The target is methionine--tRNA ligase: MVTIEDFSKIELRIGKIVEVEDLEGAKKPIYAMKVDLGELGIRSIAAGIKDVYSKEQLLGKRVVVVANLDPKRIANFVSEGMVLAAEDESGISLLGPDKELMPGSRVR

The starting antibody Fv, with heavy (HC) and light (LC) chains each numbered sequentially: VH: QVQLVQSGAEVKKPGASVKVSCKASGYTFTKGVMNWMRQAPGQGLEWMGWIVPGTRRITYADKFQGRVTFTLDTSISTAYMELSRLRSDDTAVYYCARDISESDYFPEYDEIWGQGTLVTVSS VL: DVVMTQSPLSLPVTLGQPASISCRSSQSVENEYGFTELHWYLQKPGQSPQLLIYLASNRASGVPDRFSGSGSGTDFTLKISRVEAEDVGVYYCMQDLRFPLTFGQGTKLEIK

Co-folded model of the target and the binder:
């Protein structure tokens, strides 16, 4: 069972995607993105969503980011967060705010 | 061109602290990660942790958590590793190392290590 | 922790002959994107370690093509097709998929 104290250890923030590039050489389709988290700065974040989103669809999009994960090296790319997505039989959809919010807004 | 130059050898007594510097040149200091490793005499390599200079986010190896601190001075492109409460088994050569790849998006991978800093802990 | 086990630990080789070093990880070092986060280093006598092979099979800049890496999952091999005098030193495998980053014990290559 997960307590509210356990959940509170995860830092969730609204991010704005400001750059999207291919991560060259990957065996699976991934993007290397820059995500603006406001006061936390711009984070480099990898996401395996290249087969469901174009770069045009992603640029400027607000997403929910897990902001307190340890940095992770993926080849020569350093990923410092994770964008949240949901999935059903119709596909994958990124989670984001229903209304436009400032980058770095807290999620609870 | 690209260099990591570390501070000189140190002799310390048990219980003291040591601070090793690692100055980068010929490379954008805020890209990639800066790793810290050590190597006891005649032994293998041990990772102590890393810092992401661009965001200052740090991961320490659990073994060193509570005794090691990584800091940066970006104005002089220098990283620091401080190890406190030294013991004789902390005697080692300490290394900084970083990725010097030109692009975050291409799988070109290149890495450079500092020359090492011998820290001797003896009574 | 991911334990990296090398064999042999001591590798005397005749100059000009091939050499092979094995590295086994206690769990897979392949990430979710299909990169194998396994690297090889050479530490020549009196020097800092230097990157030799990255992502299991790619030669780092300036590394001669007599060095090759292979393997997947948990079993990896570094091969030298013809050992030269400058290849003397200690070889380490390392994984950087999971914290803490861990090295193998080292394989000391010597000319016999």
């Amino acid at each position: 069972m997960v307590t509210i104290e356990d959940f509170s250890k995860i830092e969730l923030r609204i991010g704005k995607i400001v750059e999207v590039e291919d991560l060259e050489g990957a065996k699976k389709p991934i993007y290397a993105m820059k995500v603006d988290l406001g006061e936390l700065g711009i984070r480099s974040i990898a996401a395996g969503i290249k087969d469901v989103y174009s770069k045009e669809q992603l640029l400027g999009k607000r997403v929910v980011v897990v902001a307190n994960l340890d940095p992770k090296r993926i080849a020569n790319f350093v990923s410092e967060g994770m964008v949240l997505a949901a999935e059903d039989e119709s596909g994958i959809s990124l989670l984001g705010p229903d209304k436009e919010l400032m980058p770095g807004s807290r999620v609870r | 061109q690209v260099q990591l130059v570390q501070s000189g050898a140190e002799v310390k007594k048990p219980g003291a602290s040591v601070k090793v510097s690692c100055k980068a040149s010929g490379y954008t200091f805020t890209k990639g990660v800066m790793n810290w490793m050590r190597q006891a005499p005649g032994q293998g390599l041990e990772w102590m942790g890393w810092i992401v200079p661009g965001t200052r986010r740090i991961t320490y190896a659990d073994k060193f958590q509570g005794r090691v601190t990584f800091t940066l001075d970006t104005s002089i492109s220098t990283a620091y590793m401080e190890l406190s409460r030294l013991r004789s088994d902390d005697t080692a050569v300490y290394y900084c190392a970083r990725d010097i790849s030109e692009s975050d998006y291409f799988p070109e991978y290149d890495e450079i290590w500092g020359q090492g800093t011998l820290v001797t802990v003896s009574s | 922790d991911v334990v990296m086990t090398q064999s042999p630990l001591s590798l005397p080789v005749t100059l000009g002959q091939p050499a092979s070093i094995s590295c086994r990880s206690s769990q897979s070092v392949e990430n979710e994107y299909g990169f194998t986060e396994l690297h090889w280093y050479l530490q020549k006598p009196g020097q800092s370690p230097q990157l030799l092979i990255y992502l299991a099979s790619n030669r780092a800049s300036g590394v001669p093509d007599r060095f090759s890496g292979s393997g997947s999952g948990t079993d990896f091999t570094l091969k030298i097709s013809r050992v030269e005098a400058e290849d003397v030193g200690v070889y380490y495998c390392m994984q950087d998929l999971r914290f803490p980053l861990t090295f193998g014990q080292g394989t000391k290559l010597e000319i016999k």

The structures and binding effects described here, however plausible, are computed rather than measured.

Problem: Would HC T55A likely compromise the binder's hold on the target?

Solution: Yes, the predicted hold weakens. In CDR-H2, threonine rests against target E80 and hydrogen-bonds to it. Alanine has no hydroxyl to offer, and the variant cannot be placed reliably.

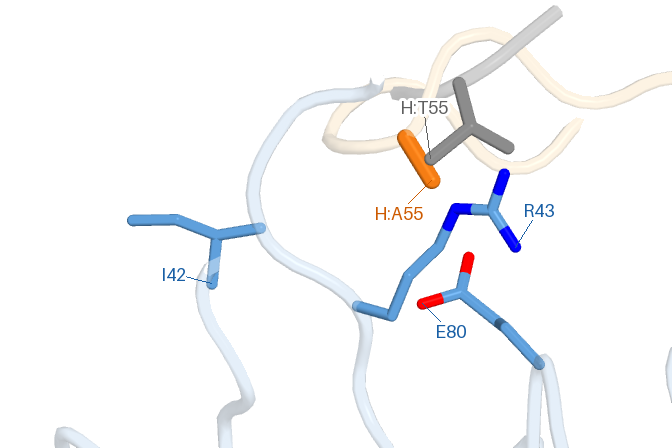
HC T55A near target I42, R43 and E80, with the old side chain gray, the new one orange and target residues blue. In every panel, a dashed line is a polar contact in that particular model; the text goes by what most predictions agree on, which may be fewer bonds.

Problem: How does LC E32W rate as a modification?

Solution: Harmful, the prediction says. This CDR-L1 glutamate bonds through its backbone to target K28. Tryptophan's placement is uncertain, but a bulky neutral ring may suit the nearby lysines less than an acid does.

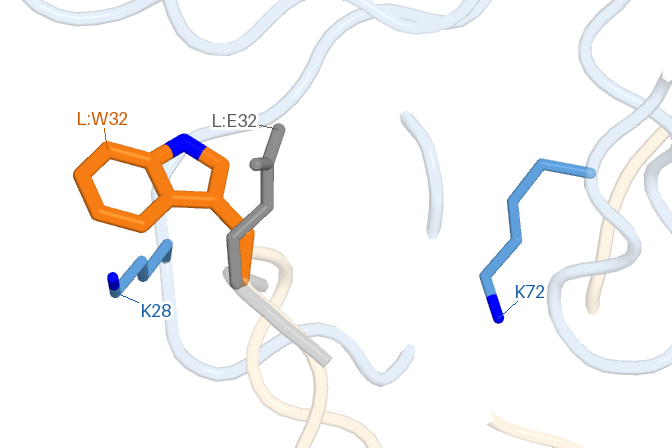
LC E32W beside target K28 and K72.

Problem: Could LC F35L give the binder a tighter hold?

Solution: No, the modelled hold is looser. The CDR-L1 phenylalanine nestles among target L23, G25, A26, I74 and A75. No dependable structure emerges with leucine, which may be too small to span that patch.

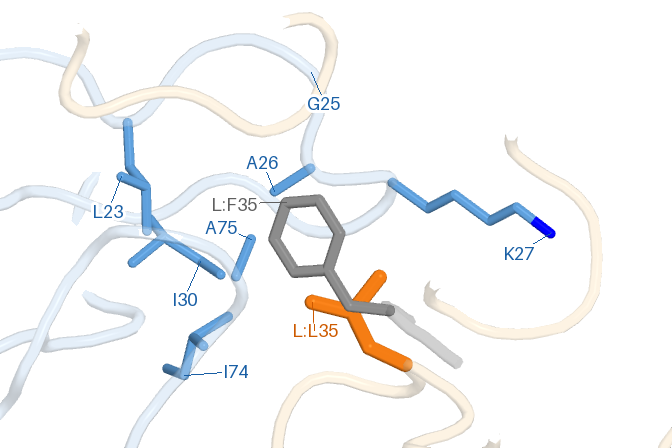
LC F35L among target L23, G25, A26, I74 and A75.

Problem: Would you expect HC Y105F to help engage the target?

Solution: No, it is expected to hinder engagement. This CDR-H3 tyrosine lies against target E21 and A32, pairs backbones with E24 and hydrogen-bonds to E19. The missing hydroxyl is the natural suspect, though the variant's geometry is unresolved.

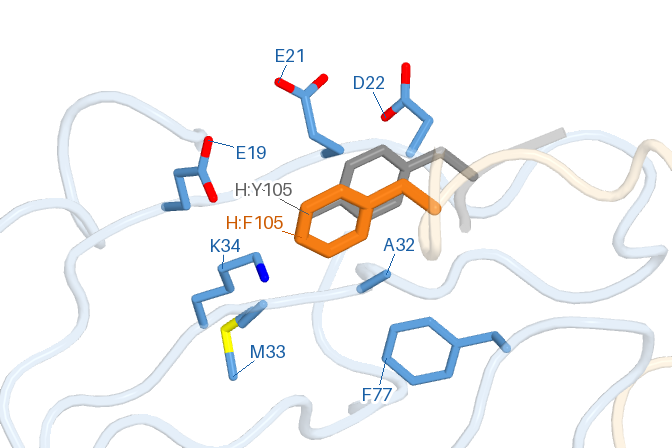
HC Y105F near target E19, E21 and A32.

Problem: Is LC Y33H a favourable change for binding?

Solution: No, it is predicted to be unfavourable. The CDR-L1 tyrosine covers target I30 and I74 and shares a backbone hydrogen bond with K28. Histidine, smaller and more polar, probably suits those isoleucines less, although its own contacts are uncertain.

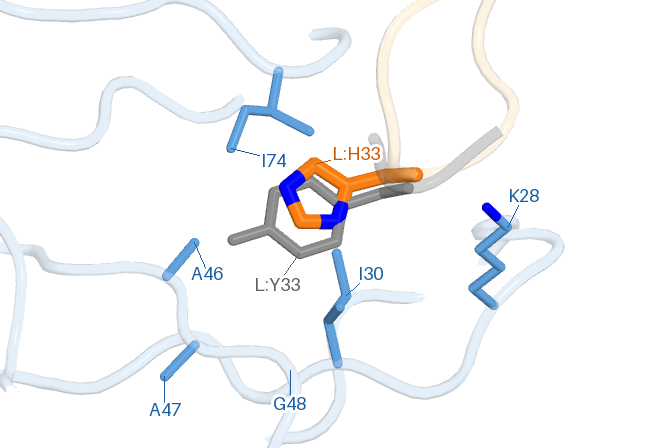
LC Y33H with target K28, I30 and I74.

Problem: Would HC R57S make a stronger or weaker binder?

Solution: Weaker, as computed. The CDR-H2 arginine forms a salt bridge with target E80 and bonds to the backbones of A67 and L69, apparently outweighing the cost of touching positively charged R43. Serine lacks that reach and charge, and yields no trustworthy arrangement. The start remains the running best.

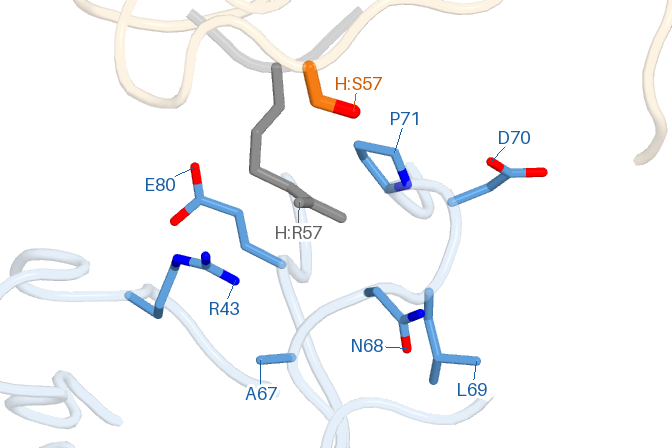
HC R57S amid target R43, A67, L69 and E80.

Problem: Would HC D104E likely compromise the hold?

Solution: Unlikely; the predicted hold tightens greatly. Both acids at this CDR-H3 position form a salt bridge with target K34, but glutamate also leans on F77, plausibly thanks to its extra methylene. Although LC E32 loses its backbone bond to target K28, this becomes the running best.

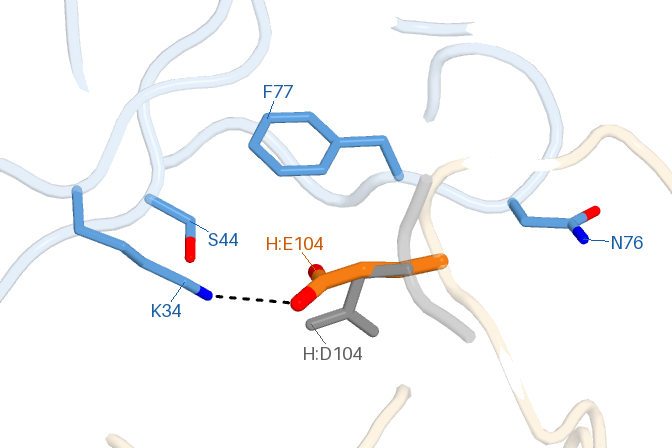
HC D104E beside target K34 and F77.

Problem: How would you rate HC E104F?

Solution: Very harmful, by prediction. Phenylalanine might still meet target F77, but it cannot keep the salt bridge to K34, and no convincing binding mode appears. Charge seems to matter here along with reach, so glutamate stays.

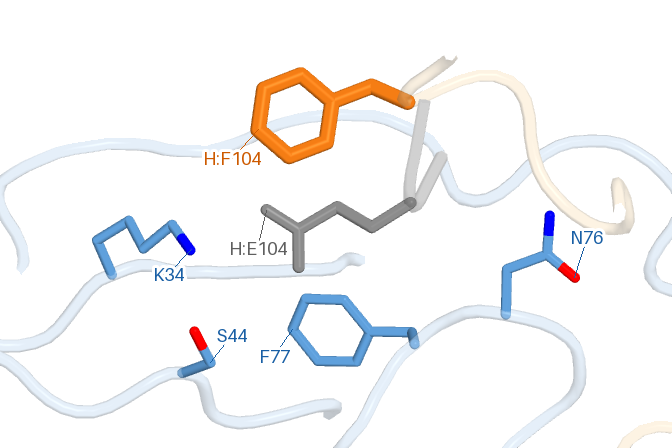
HC E104F laid onto the earlier design's pose, near target K34 and F77.

Problem: Could HC T55K tighten the hold?

Solution: No, the computed hold is far looser. Lysine looks like a partner for target E80, yet the complex cannot be modelled with confidence. Together with the alanine step, this suggests that threonine's compact shape and hydrogen bond are what fit.

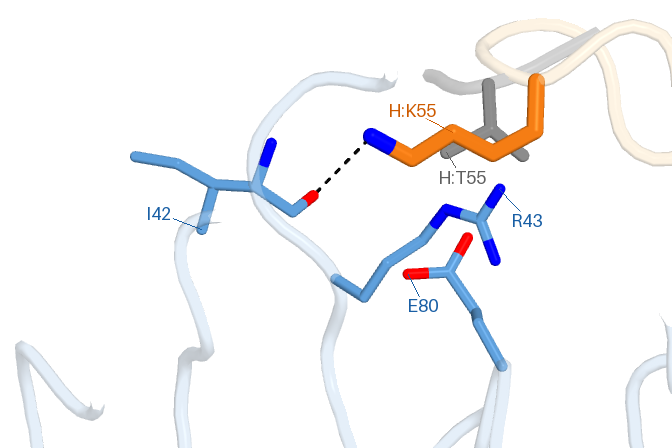
HC T55K near target I42, R43 and E80.

Problem: Should LC F99Y help the binder engage?

Solution: Yes, it is predicted to help. In CDR-L3, phenylalanine sits against target D70 and P71. Tyrosine keeps the D70 contact and adds a hydrogen bond to the P71 backbone, the likely source of the gain. The substitution joins the running best.

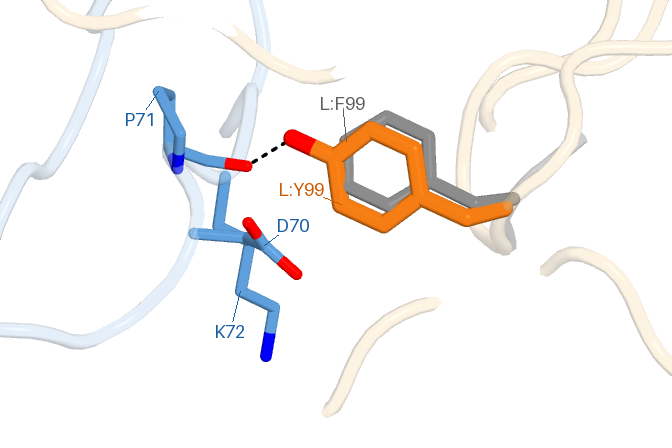
LC F99Y beside target D70, P71 and K72.

Problem: Could you say whether LC Y99M favours binding?

Solution: It is unfavourable in the prediction. Methionine only grazes target P71, giving up both the backbone bond and the packing against D70. A hydroxyl-tipped ring seems the better match, and tyrosine stays.

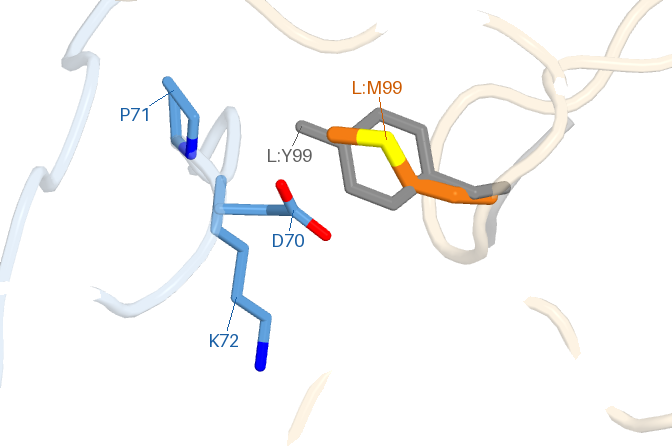
LC Y99M beside target D70, P71 and K72.

Problem: With LC E37T, is the binder stronger or weaker?

Solution: Much weaker, as modelled. The CDR-L1 glutamate bonds to the backbone of target A75, whereas threonine, presumably too short, makes no lasting contact. LC F35 also loses A75, and target R73 trades its salt bridge with HC D99 for one with HC E111. Contacts gained elsewhere evidently do not compensate.

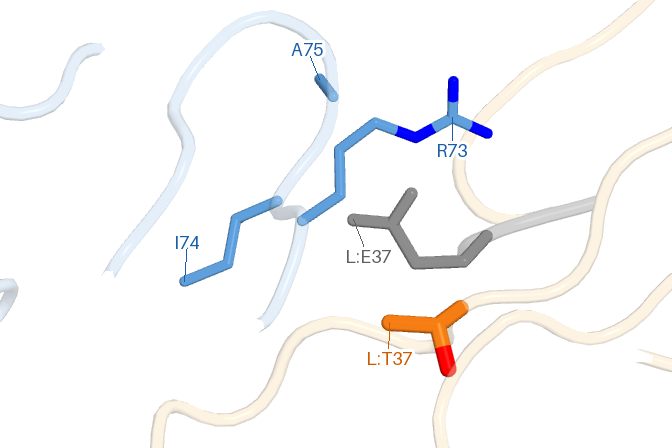
LC E37T near target R73, I74 and A75.

Problem: Is LC G34R likely to compromise the hold?

Solution: Yes, severely, according to the prediction. This CDR-L1 glycine just brushes target K27. Arginine presses against K27 but brings its positive charge close to K28. Repulsion may unsettle the loop: LC Y33 loses its backbone bond to target K28, and LC F35 leaves target L23.

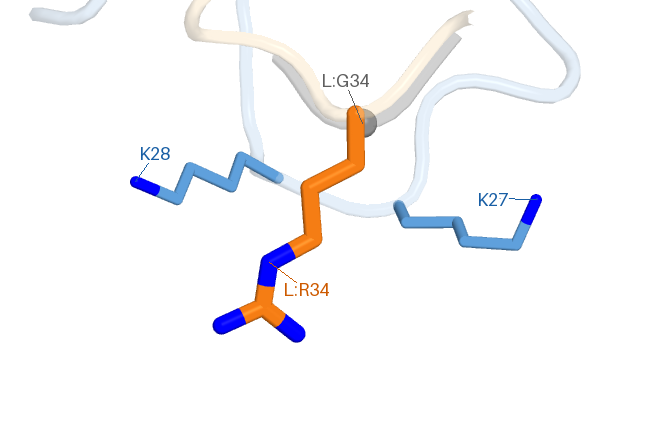
LC G34R beside target K27 and K28.

Problem: How does HC T59S rate for binding?

Solution: Harmful, as computed. Both residues at this CDR-H2 position hydrogen-bond to target D70, but only threonine also packs against it, so its methyl group probably contributes.

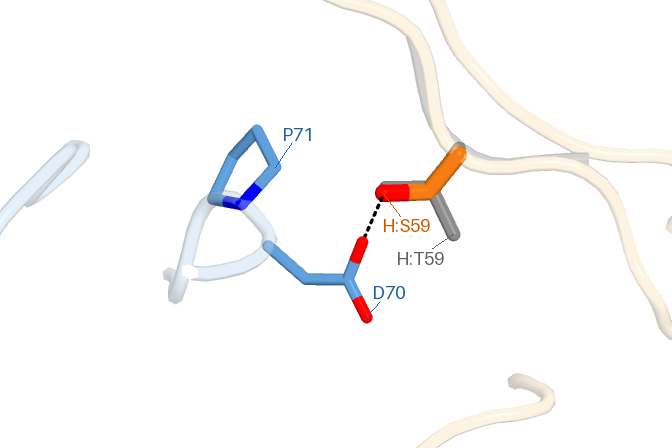
HC T59S near target D70 and P71.

Problem: Could HC Y109H give a tighter hold?

Solution: Yes, the predicted hold is tighter. The CDR-H3 tyrosine simply rests on target R73 and N76, while histidine hydrogen-bonds to both, which may better satisfy these polar residues. Target N76 also exchanges a bond with the HC S103 backbone for one with HC S101. The substitution is carried forward.

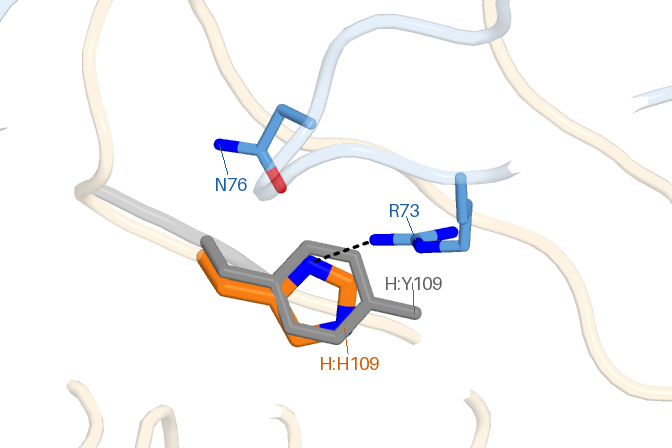
HC Y109H with target R73 and N76.

Problem: Would you expect HC G32R to help engagement?

Solution: No, it is expected to hinder it badly. Neither residue at this CDR-H1 position touches the target steadily, so direct contacts do not explain the result. The effect may run through CDR-H3, where HC S101 loses target N76 and HC Y105 loses target E21 and E24.

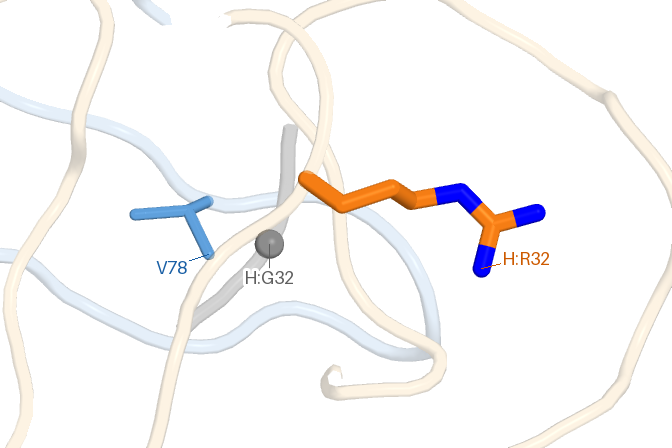
HC G32R with target V78.

The best design overall carries HC D104E, HC Y109H and LC F99Y, and is predicted to bind far better than the start: VH: QVQLVQSGAEVKKPGASVKVSCKASGYTFTKGVMNWMRQAPGQGLEWMGWIVPGTRRITYADKFQGRVTFTLDTSISTAYMELSRLRSDDTAVYYCARDISESEYFPEHDEIWGQGTLVTVSS VL: DVVMTQSPLSLPVTLGQPASISCRSSQSVENEYGFTELHWYLQKPGQSPQLLIYLASNRASGVPDRFSGSGSGTDFTLKISRVEAEDVGVYYCMQDLRYPLTFGQGTKLEIK

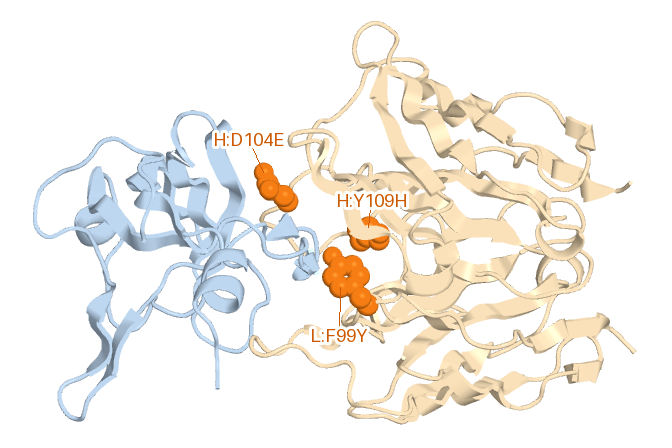
The final complex, with the target pale blue, the binder pale orange and side chains that differ from the start as orange spheres.

So what does this target want? In CDR-H3, the predictions favour an acid at HC 104 long enough to reach both target K34 and F77, tyrosine at HC 105, and a hydrogen-bonding histidine at HC 109 facing target R73 and N76. In CDR-H2, they favour HC T55 and R57 around target E80, with HC T59 against target D70.

On the light chain, they favour the aromatic rings of LC Y33 and F35 over the patch around target I74, and glutamate at LC 32. LC E37 and Y99 supply polar groups that reach the target backbone at A75 and P71.

The predictions argue against trimming these side chains, replacing the acids at HC 104 or LC 32 with aromatics, and putting long, positively charged residues at HC 55 or in place of the glycines at HC 32 and LC 34.